Q: How can a binder grip a patch of exposed hydrophobic side chains while satisfying the charges around it? The target is a type II toxin-antitoxin system RelE/ParE family toxin from Bacillales, and the binder is an 84-residue minibinder.

Target: MYRFSIEDQDWILRFSPNIQIGTEVKQAIISSILQLGKDLPLYSHGESFIIMNDQLGIIIFNVEKIPSMILTVSNIVTENNWYIQKNLTIKRYLKE

Starting binder: GLTLEEYEEFVKEKMSKFFKKLRKVKRKMEREIRKAVKGVSSEKERRKKRRKVRRKAFDIVMEMHDEVEEEIEEMEEKLEESQQ

A: The binder lays two helices across the site. Its nonpolar side chains cover the target's Ile50, Met52 and Ile58, while helix 2 arginines reach the target's Glu7, Asp39 and Glu47. All structures and binding effects here come from computation, not experiment.

Q: Each trial swaps binder residues in the running best, initially the starting design. Rate Val61 to Thr with Glu69 to Val as a modification to binding.

A: Harmful, the prediction says. In helix 2, the more polar Thr61 keeps target Ile50 but loses Ile58. Val69 gives up a hydrogen bond to target Trp82 and a salt bridge to Lys86. Either swap could be responsible.

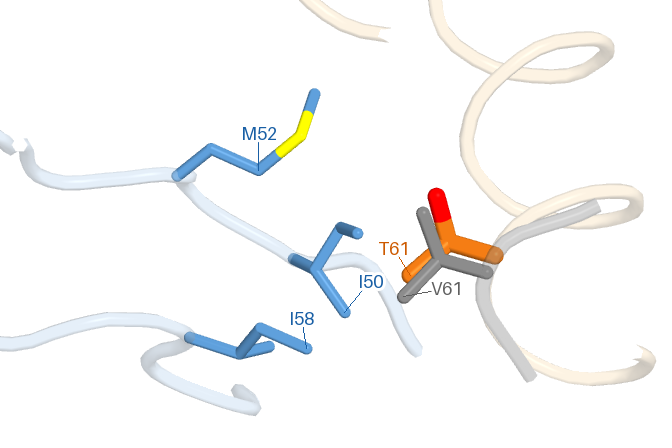
Val61 to Thr beside target Ile50, Met52 and Ile58, with the old side chain gray, the new orange and target residues blue. Throughout, dashed lines are the polar contacts of just the one model drawn; the description keeps to bonds found in a majority of the models.

Q: So if I introduce Arg23 to Tyr and Arg50 to Leu, does binding go down?

A: Yes, predicted binding drops sharply, and the binder cannot be placed reliably. Arg23, in helix 1, only grazes target Asp54. Arg50, in helix 2, pairs with target Asp39, which leucine cannot do, making that swap the likelier cause.

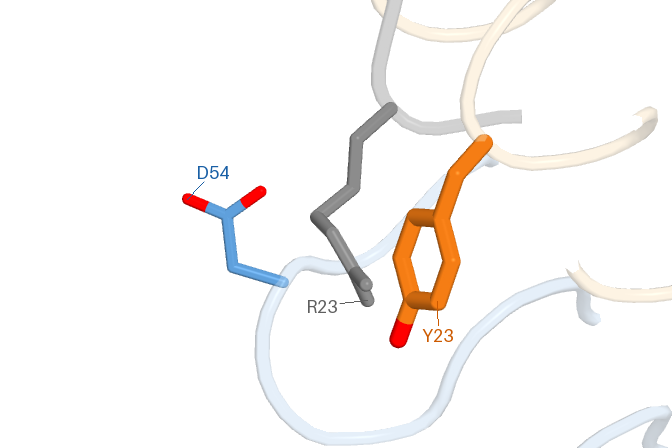
Arg23 to Tyr near target Asp54.

Q: For the variant with Tyr7 to Leu and Lys26 to Glu, which way does binding move?

A: Steeply downward in the prediction, again without a trustworthy pose. In helix 1, Tyr7 rests against target Ile90, and Lys26 lies along target Met52 and pairs with Asp54. Glutamate may repel that aspartate, though the tyrosine's loss could also matter.

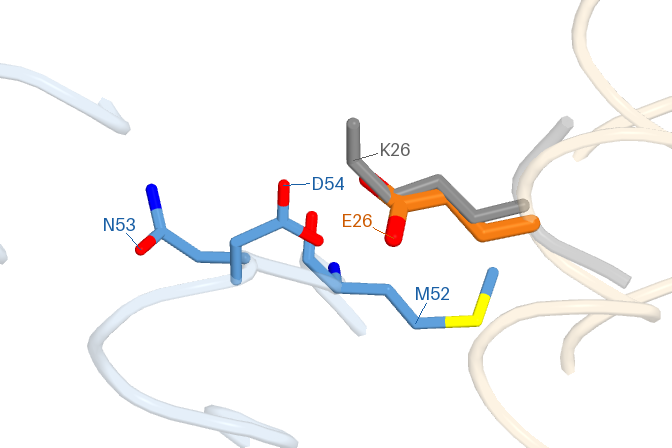
Lys26 to Glu beside target Met52, Asn53 and Asp54.

Q: Rate Leu4 to Asn, Lys48 to Asn and Val61 to Ala.

A: Neutral, as modelled, though the binder shifts. Asn4 leaves target Ile90 and Leu94, Asn48 skims Leu42 as the lysine does, and little Ala61 only brushes the hydrophobic patch. A new salt bridge from binder Glu43 to target Lys38 may compensate.

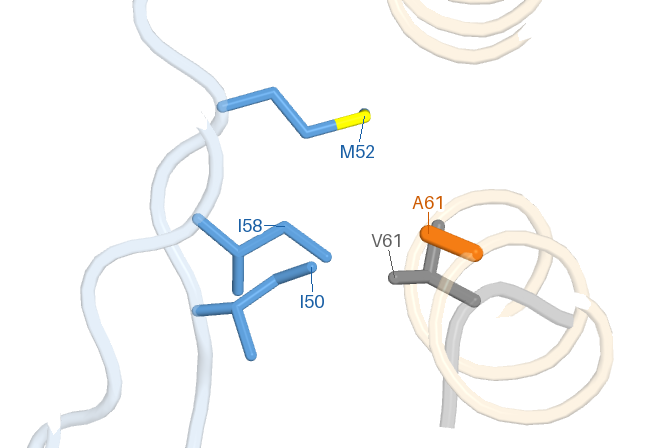
Val61 to Ala near target Ile50, Met52 and Ile58.

Q: If I introduce Val11 to Ala, Phe19 to Met and Arg51 to His, does binding go down?

A: No, predicted binding goes up, and all three carry forward. Ala11 loses a faint touch on target Tyr83. Met19, in helix 1, keeps target Gly57 and Glu79 but releases Val77 and Thr78. His51 stays against target Leu42 and Tyr43, without the arginine's salt bridge to Glu47. These losses do not explain the gain.

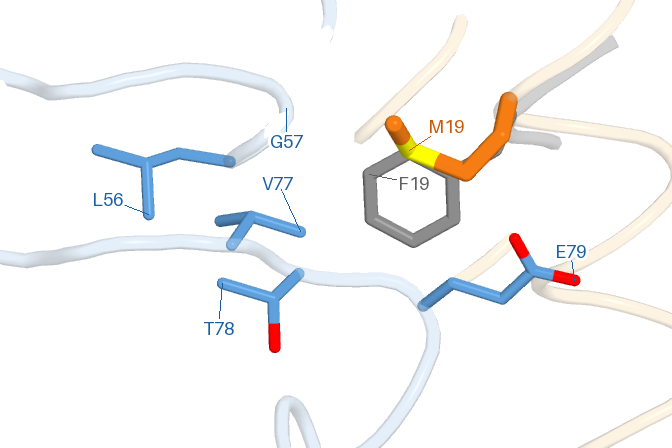
Phe19 to Met among target Gly57, Val77, Thr78 and Glu79.

Q: For Arg23 to Glu, Glu69 to Lys and Glu76 to Asp, indicate the direction of any change.

A: Downward: computed binding deteriorates greatly. In the running best these positions make little or no contact, and no replacement holds onto the target. Repulsion is conceivable, between Glu23 and target Asp54 or Lys69 and target Lys86, but the contacts leave the drop unexplained.

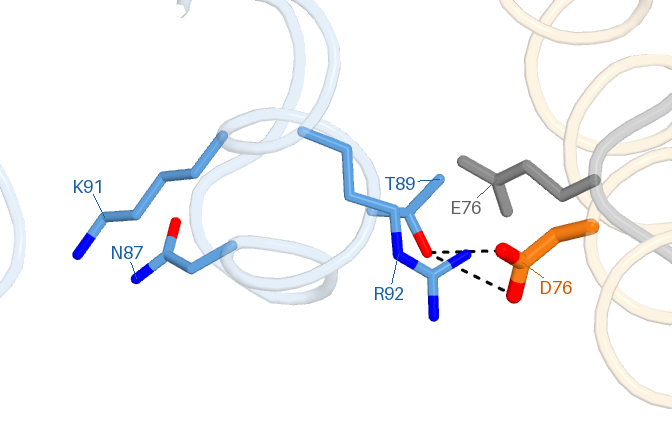
Glu76 to Asp near target Asn87, Lys91 and Arg92.

Q: Rate Tyr7 to Phe, His51 to Arg and His65 to Tyr.

A: Harmful, by prediction. Phe7 reaches target Ile90, and Tyr65, in helix 2, adds Trp82 to its Val77 contact. Arg51 regains target Glu47 but loses Tyr43, while binder Phe58 slips off target Ser48. The added contacts bring no net benefit.

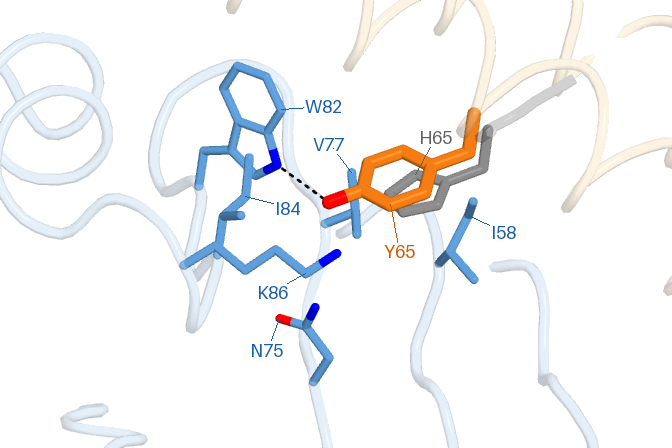
His65 to Tyr near target Val77 and Trp82.

Q: So with Arg47 to Trp and His51 to Met, does binding go down?

A: No, it is expected to hold steady, leaving the running best unchanged. In helix 2, Trp47 trades a salt bridge with target Glu7, and an awkward closeness to the positive Lys38, for contact with Leu42. Met51 covers target Leu42 and Tyr43 as histidine does. Nonpolar contact, and new hydrogen bonds from binder Arg55 and Glu69, may offset the lost pairing.

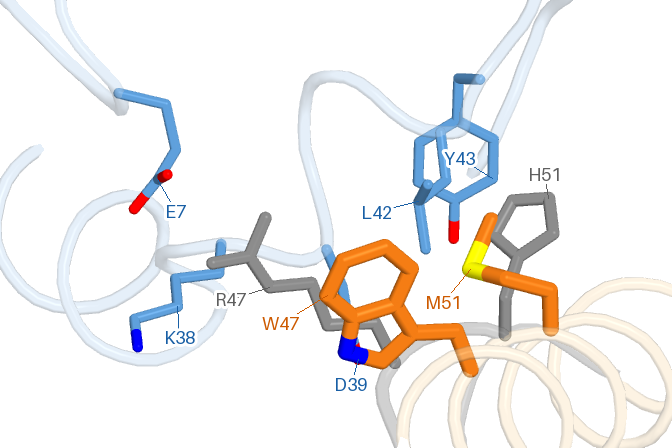
Arg47 to Trp and His51 to Met near target Glu7, Lys38, Leu42 and Tyr43.

Q: For Met19 to Arg, Arg23 to Tyr and Arg47 to Lys, which way does binding move?

A: Far downward in the model, with no dependable placement. Lys47 preserves its charge, whereas Arg19 introduces one where methionine nestles against target Gly57 and Glu79. That may be costly, but no swap is isolated.

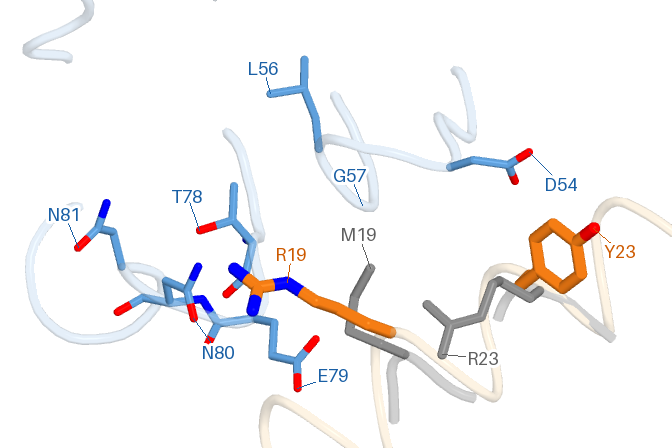
Met19 to Arg and Arg23 to Tyr, overlaid on the earlier pose, near target Asp54, Gly57 and Glu79.

Q: Rate Glu76 to His with Gln83 to Ser.

A: Beneficial, as computed, and both join the running best. Late in helix 2, His76 meets target Ile90, where the glutamate has no lasting partner. Ser83, in the tail, drops a marginal contact with target Leu94. Binder Phe18 and Met19 also regain target Ile58 and Val77, respectively, suggesting a snugger fit.

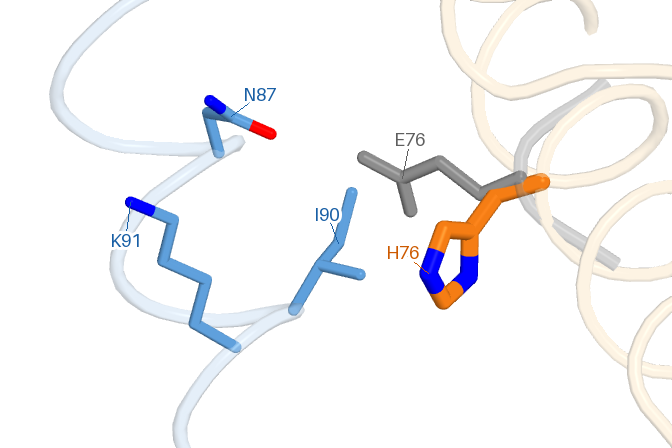
Glu76 to His near target Asn87, Ile90 and Lys91.

Q: If I introduce Glu8 to Asp, Arg23 to Tyr and Met29 to Val, does binding go down?

A: No, predicted binding holds, and nothing carries forward. Along helix 1, Asp8 just reaches target Arg92, Tyr23 leans on Asp54, and Val29 preserves methionine's contact with Met52. Since Tyr23 is tolerated here, its companion swaps probably explain the earlier collapses.

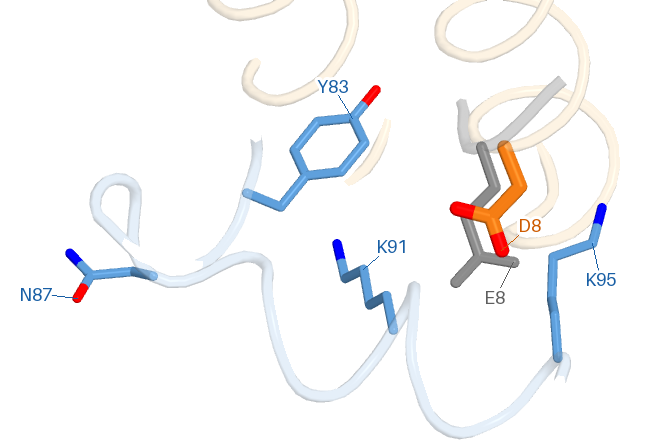
Glu8 to Asp near target Tyr83, Asn87 and Lys91.

Q: For Glu8 to Ser and Met19 to Leu, indicate the direction.

A: Downward: modelled binding deteriorates. Neither residue at position 8 engages the target. Leu19 keeps target Thr78 and Glu79 but loses Gly57 and Val77, and binder Phe18 and His76 also lose their partners. Branched leucine may fit here less well than flexible methionine.

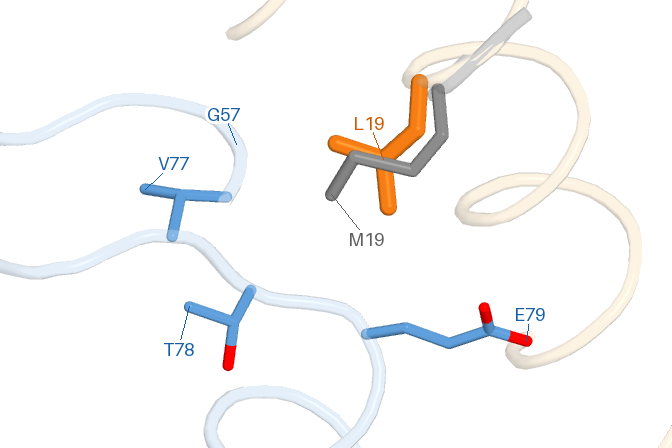
Met19 to Leu among target Gly57, Val77, Thr78 and Glu79.

Q: Rate Arg54 to Ile with His65 to Leu.

A: Very harmful, the prediction indicates. Leu65 retains target Val77. Arg54, in helix 2, both lies against target Leu36 and pairs with Asp39; isoleucine does neither, merely grazing Tyr43. Binder Arg47 also loses target Glu7, so disrupted charge pairing is a plausible cause.

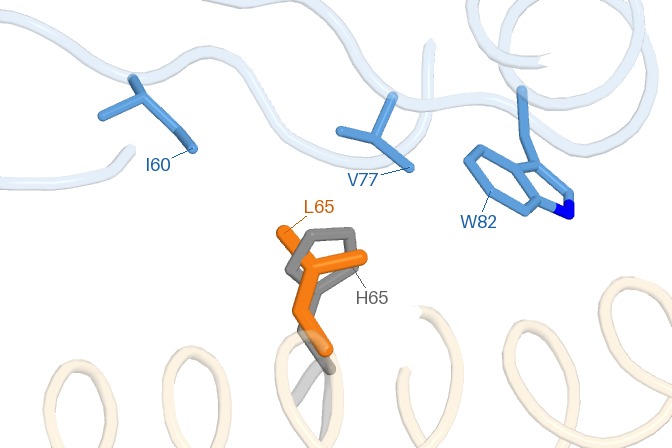
His65 to Leu near target Ile60, Val77 and Trp82.

Q: So with Met15 to Arg and Arg50 to Lys, does binding go down?

A: Yes, computed binding falls a long way. Lys50 still pairs with target Asp39. Arg15, in helix 1, keeps target Trp82 but loses Glu79 despite their opposite charges, and binder Met19 and His76 lose contacts too. Suspicion falls on Arg15, though lysine may be an imperfect substitute.

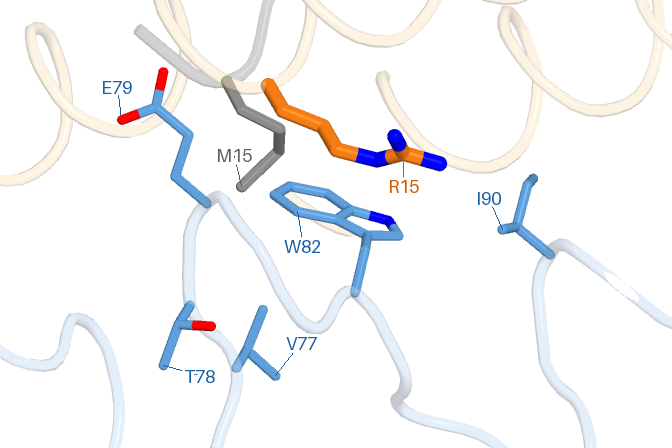
Met15 to Arg near target Glu79 and Trp82.

Q: For Leu22 to Ile and Glu69 to Gln, which way does binding move?

A: Upward: predicted binding improves, and both are kept. Ile22, in helix 1, holds target Met52 and Ile58 while releasing Gly57. Neutral Gln69 lightly meets target Trp82, where the glutamate is by now disengaged. Such small contact changes do not account for the gain.

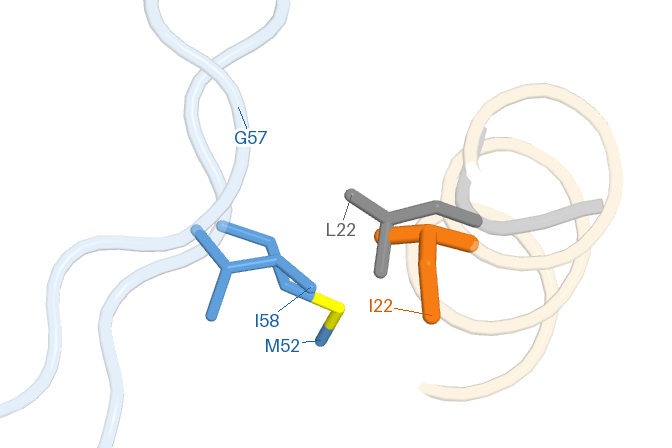
Leu22 to Ile beside target Met52, Gly57 and Ile58.

Q: Rate Val25 to Lys with Arg50 to Glu.

A: Harmful, as modelled. Lys25 loosens valine's hydrophobic contact with target Met52. Glu50 puts an acid near target Asp39, and both its own salt bridge and binder Arg54's disappear. A new hydrogen bond from binder His51 to that aspartate apparently cannot compensate.

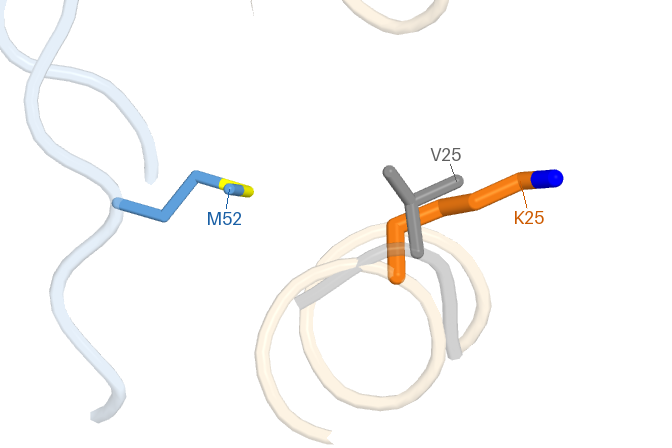
Val25 to Lys beside target Met52.

Q: If I introduce Arg47 to Ser and Arg54 to Ile, does binding go down?

A: Yes, steeply, by prediction. Ser47 hydrogen-bonds to target Asp39 but abandons Glu7, and Ile54 finds no stable partner. Both variants carrying Ile54 fare badly, which suggests that Arg54 matters.

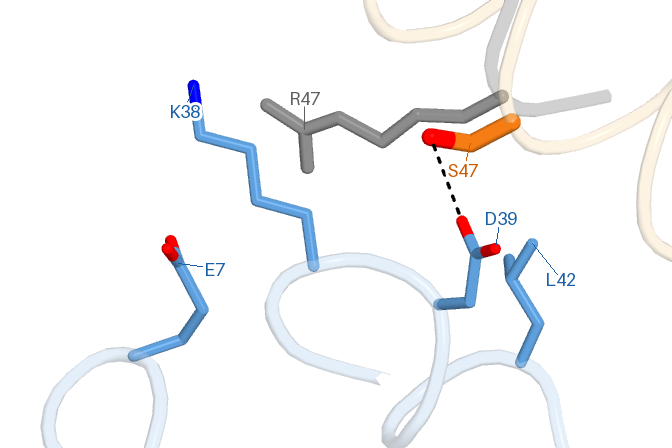
Arg47 to Ser near target Glu7, Lys38 and Asp39.

Q: For Arg47 to Glu and Ser83 to Met, indicate the direction.

A: Downward: predicted binding deteriorates severely. Met83 only skims target Leu94. The binder's Glu47 forms a salt bridge with target Lys38 but forfeits Glu7, and binder Val25 and Arg54 lose some packing. An acid may satisfy the lysine yet clash with the target's nearby acids.

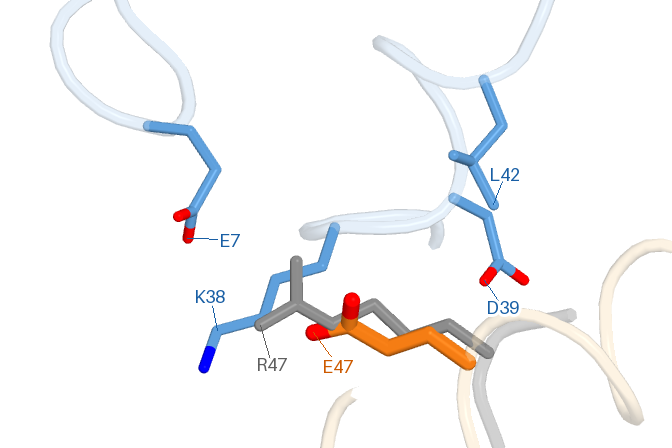
Arg47 to Glu near target Glu7, Lys38 and Asp39.

Q: Which design is best overall?

A: The one carrying Val11 to Ala, Phe19 to Met, Leu22 to Ile, Arg51 to His, Glu69 to Gln, Glu76 to His and Gln83 to Ser. It is predicted to bind far better than the start, with a confidently modelled interface.

Final binder: GLTLEEYEEFAKEKMSKFMKKIRKVKRKMEREIRKAVKGVSSEKERRKKRHKVRRKAFDIVMEMHDEVQEEIEEMHEKLEESSQ

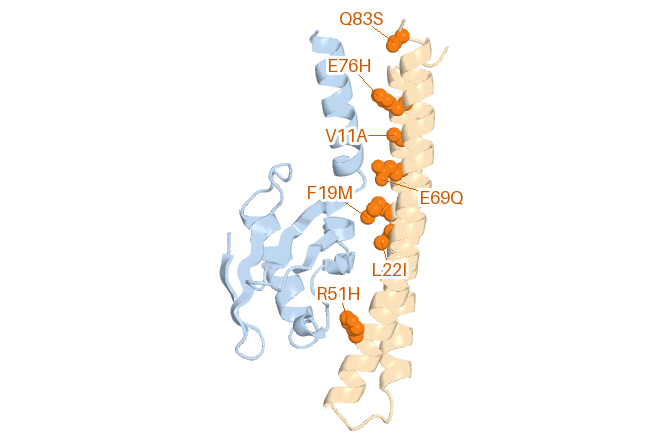
The final complex, with the target pale blue, the binder pale orange and side chains that differ from the start as orange spheres.

Q: What does this target want from a binder?

A: The predictions favor a hydrophobic center. Binder Phe18, Ile22, Val25, Met29, Phe58, Val61 and Met62 cover the surface around target Ile50, Met52, Ile58 and Ile60. Binder Met15, Met19, His65 and Ile72 extend that cover across target Val77, Glu79 and Trp82.

At the rim, they favor positive side chains facing acids: binder Arg50 and Arg54 at target Asp39, Arg55 at Glu47, Lys26 at Asp54 and Arg47 at Glu7, although tryptophan at 47 is tolerated alongside Met51. Binder position 51 suits histidine or methionine against target Leu42 and Tyr43.

Because the swaps come in groups, individual blame is uncertain. Still, the predictions argue against positive charges at binder positions 15, 19 and 25, against acids at 26, 47 and 50, and against giving up Arg54.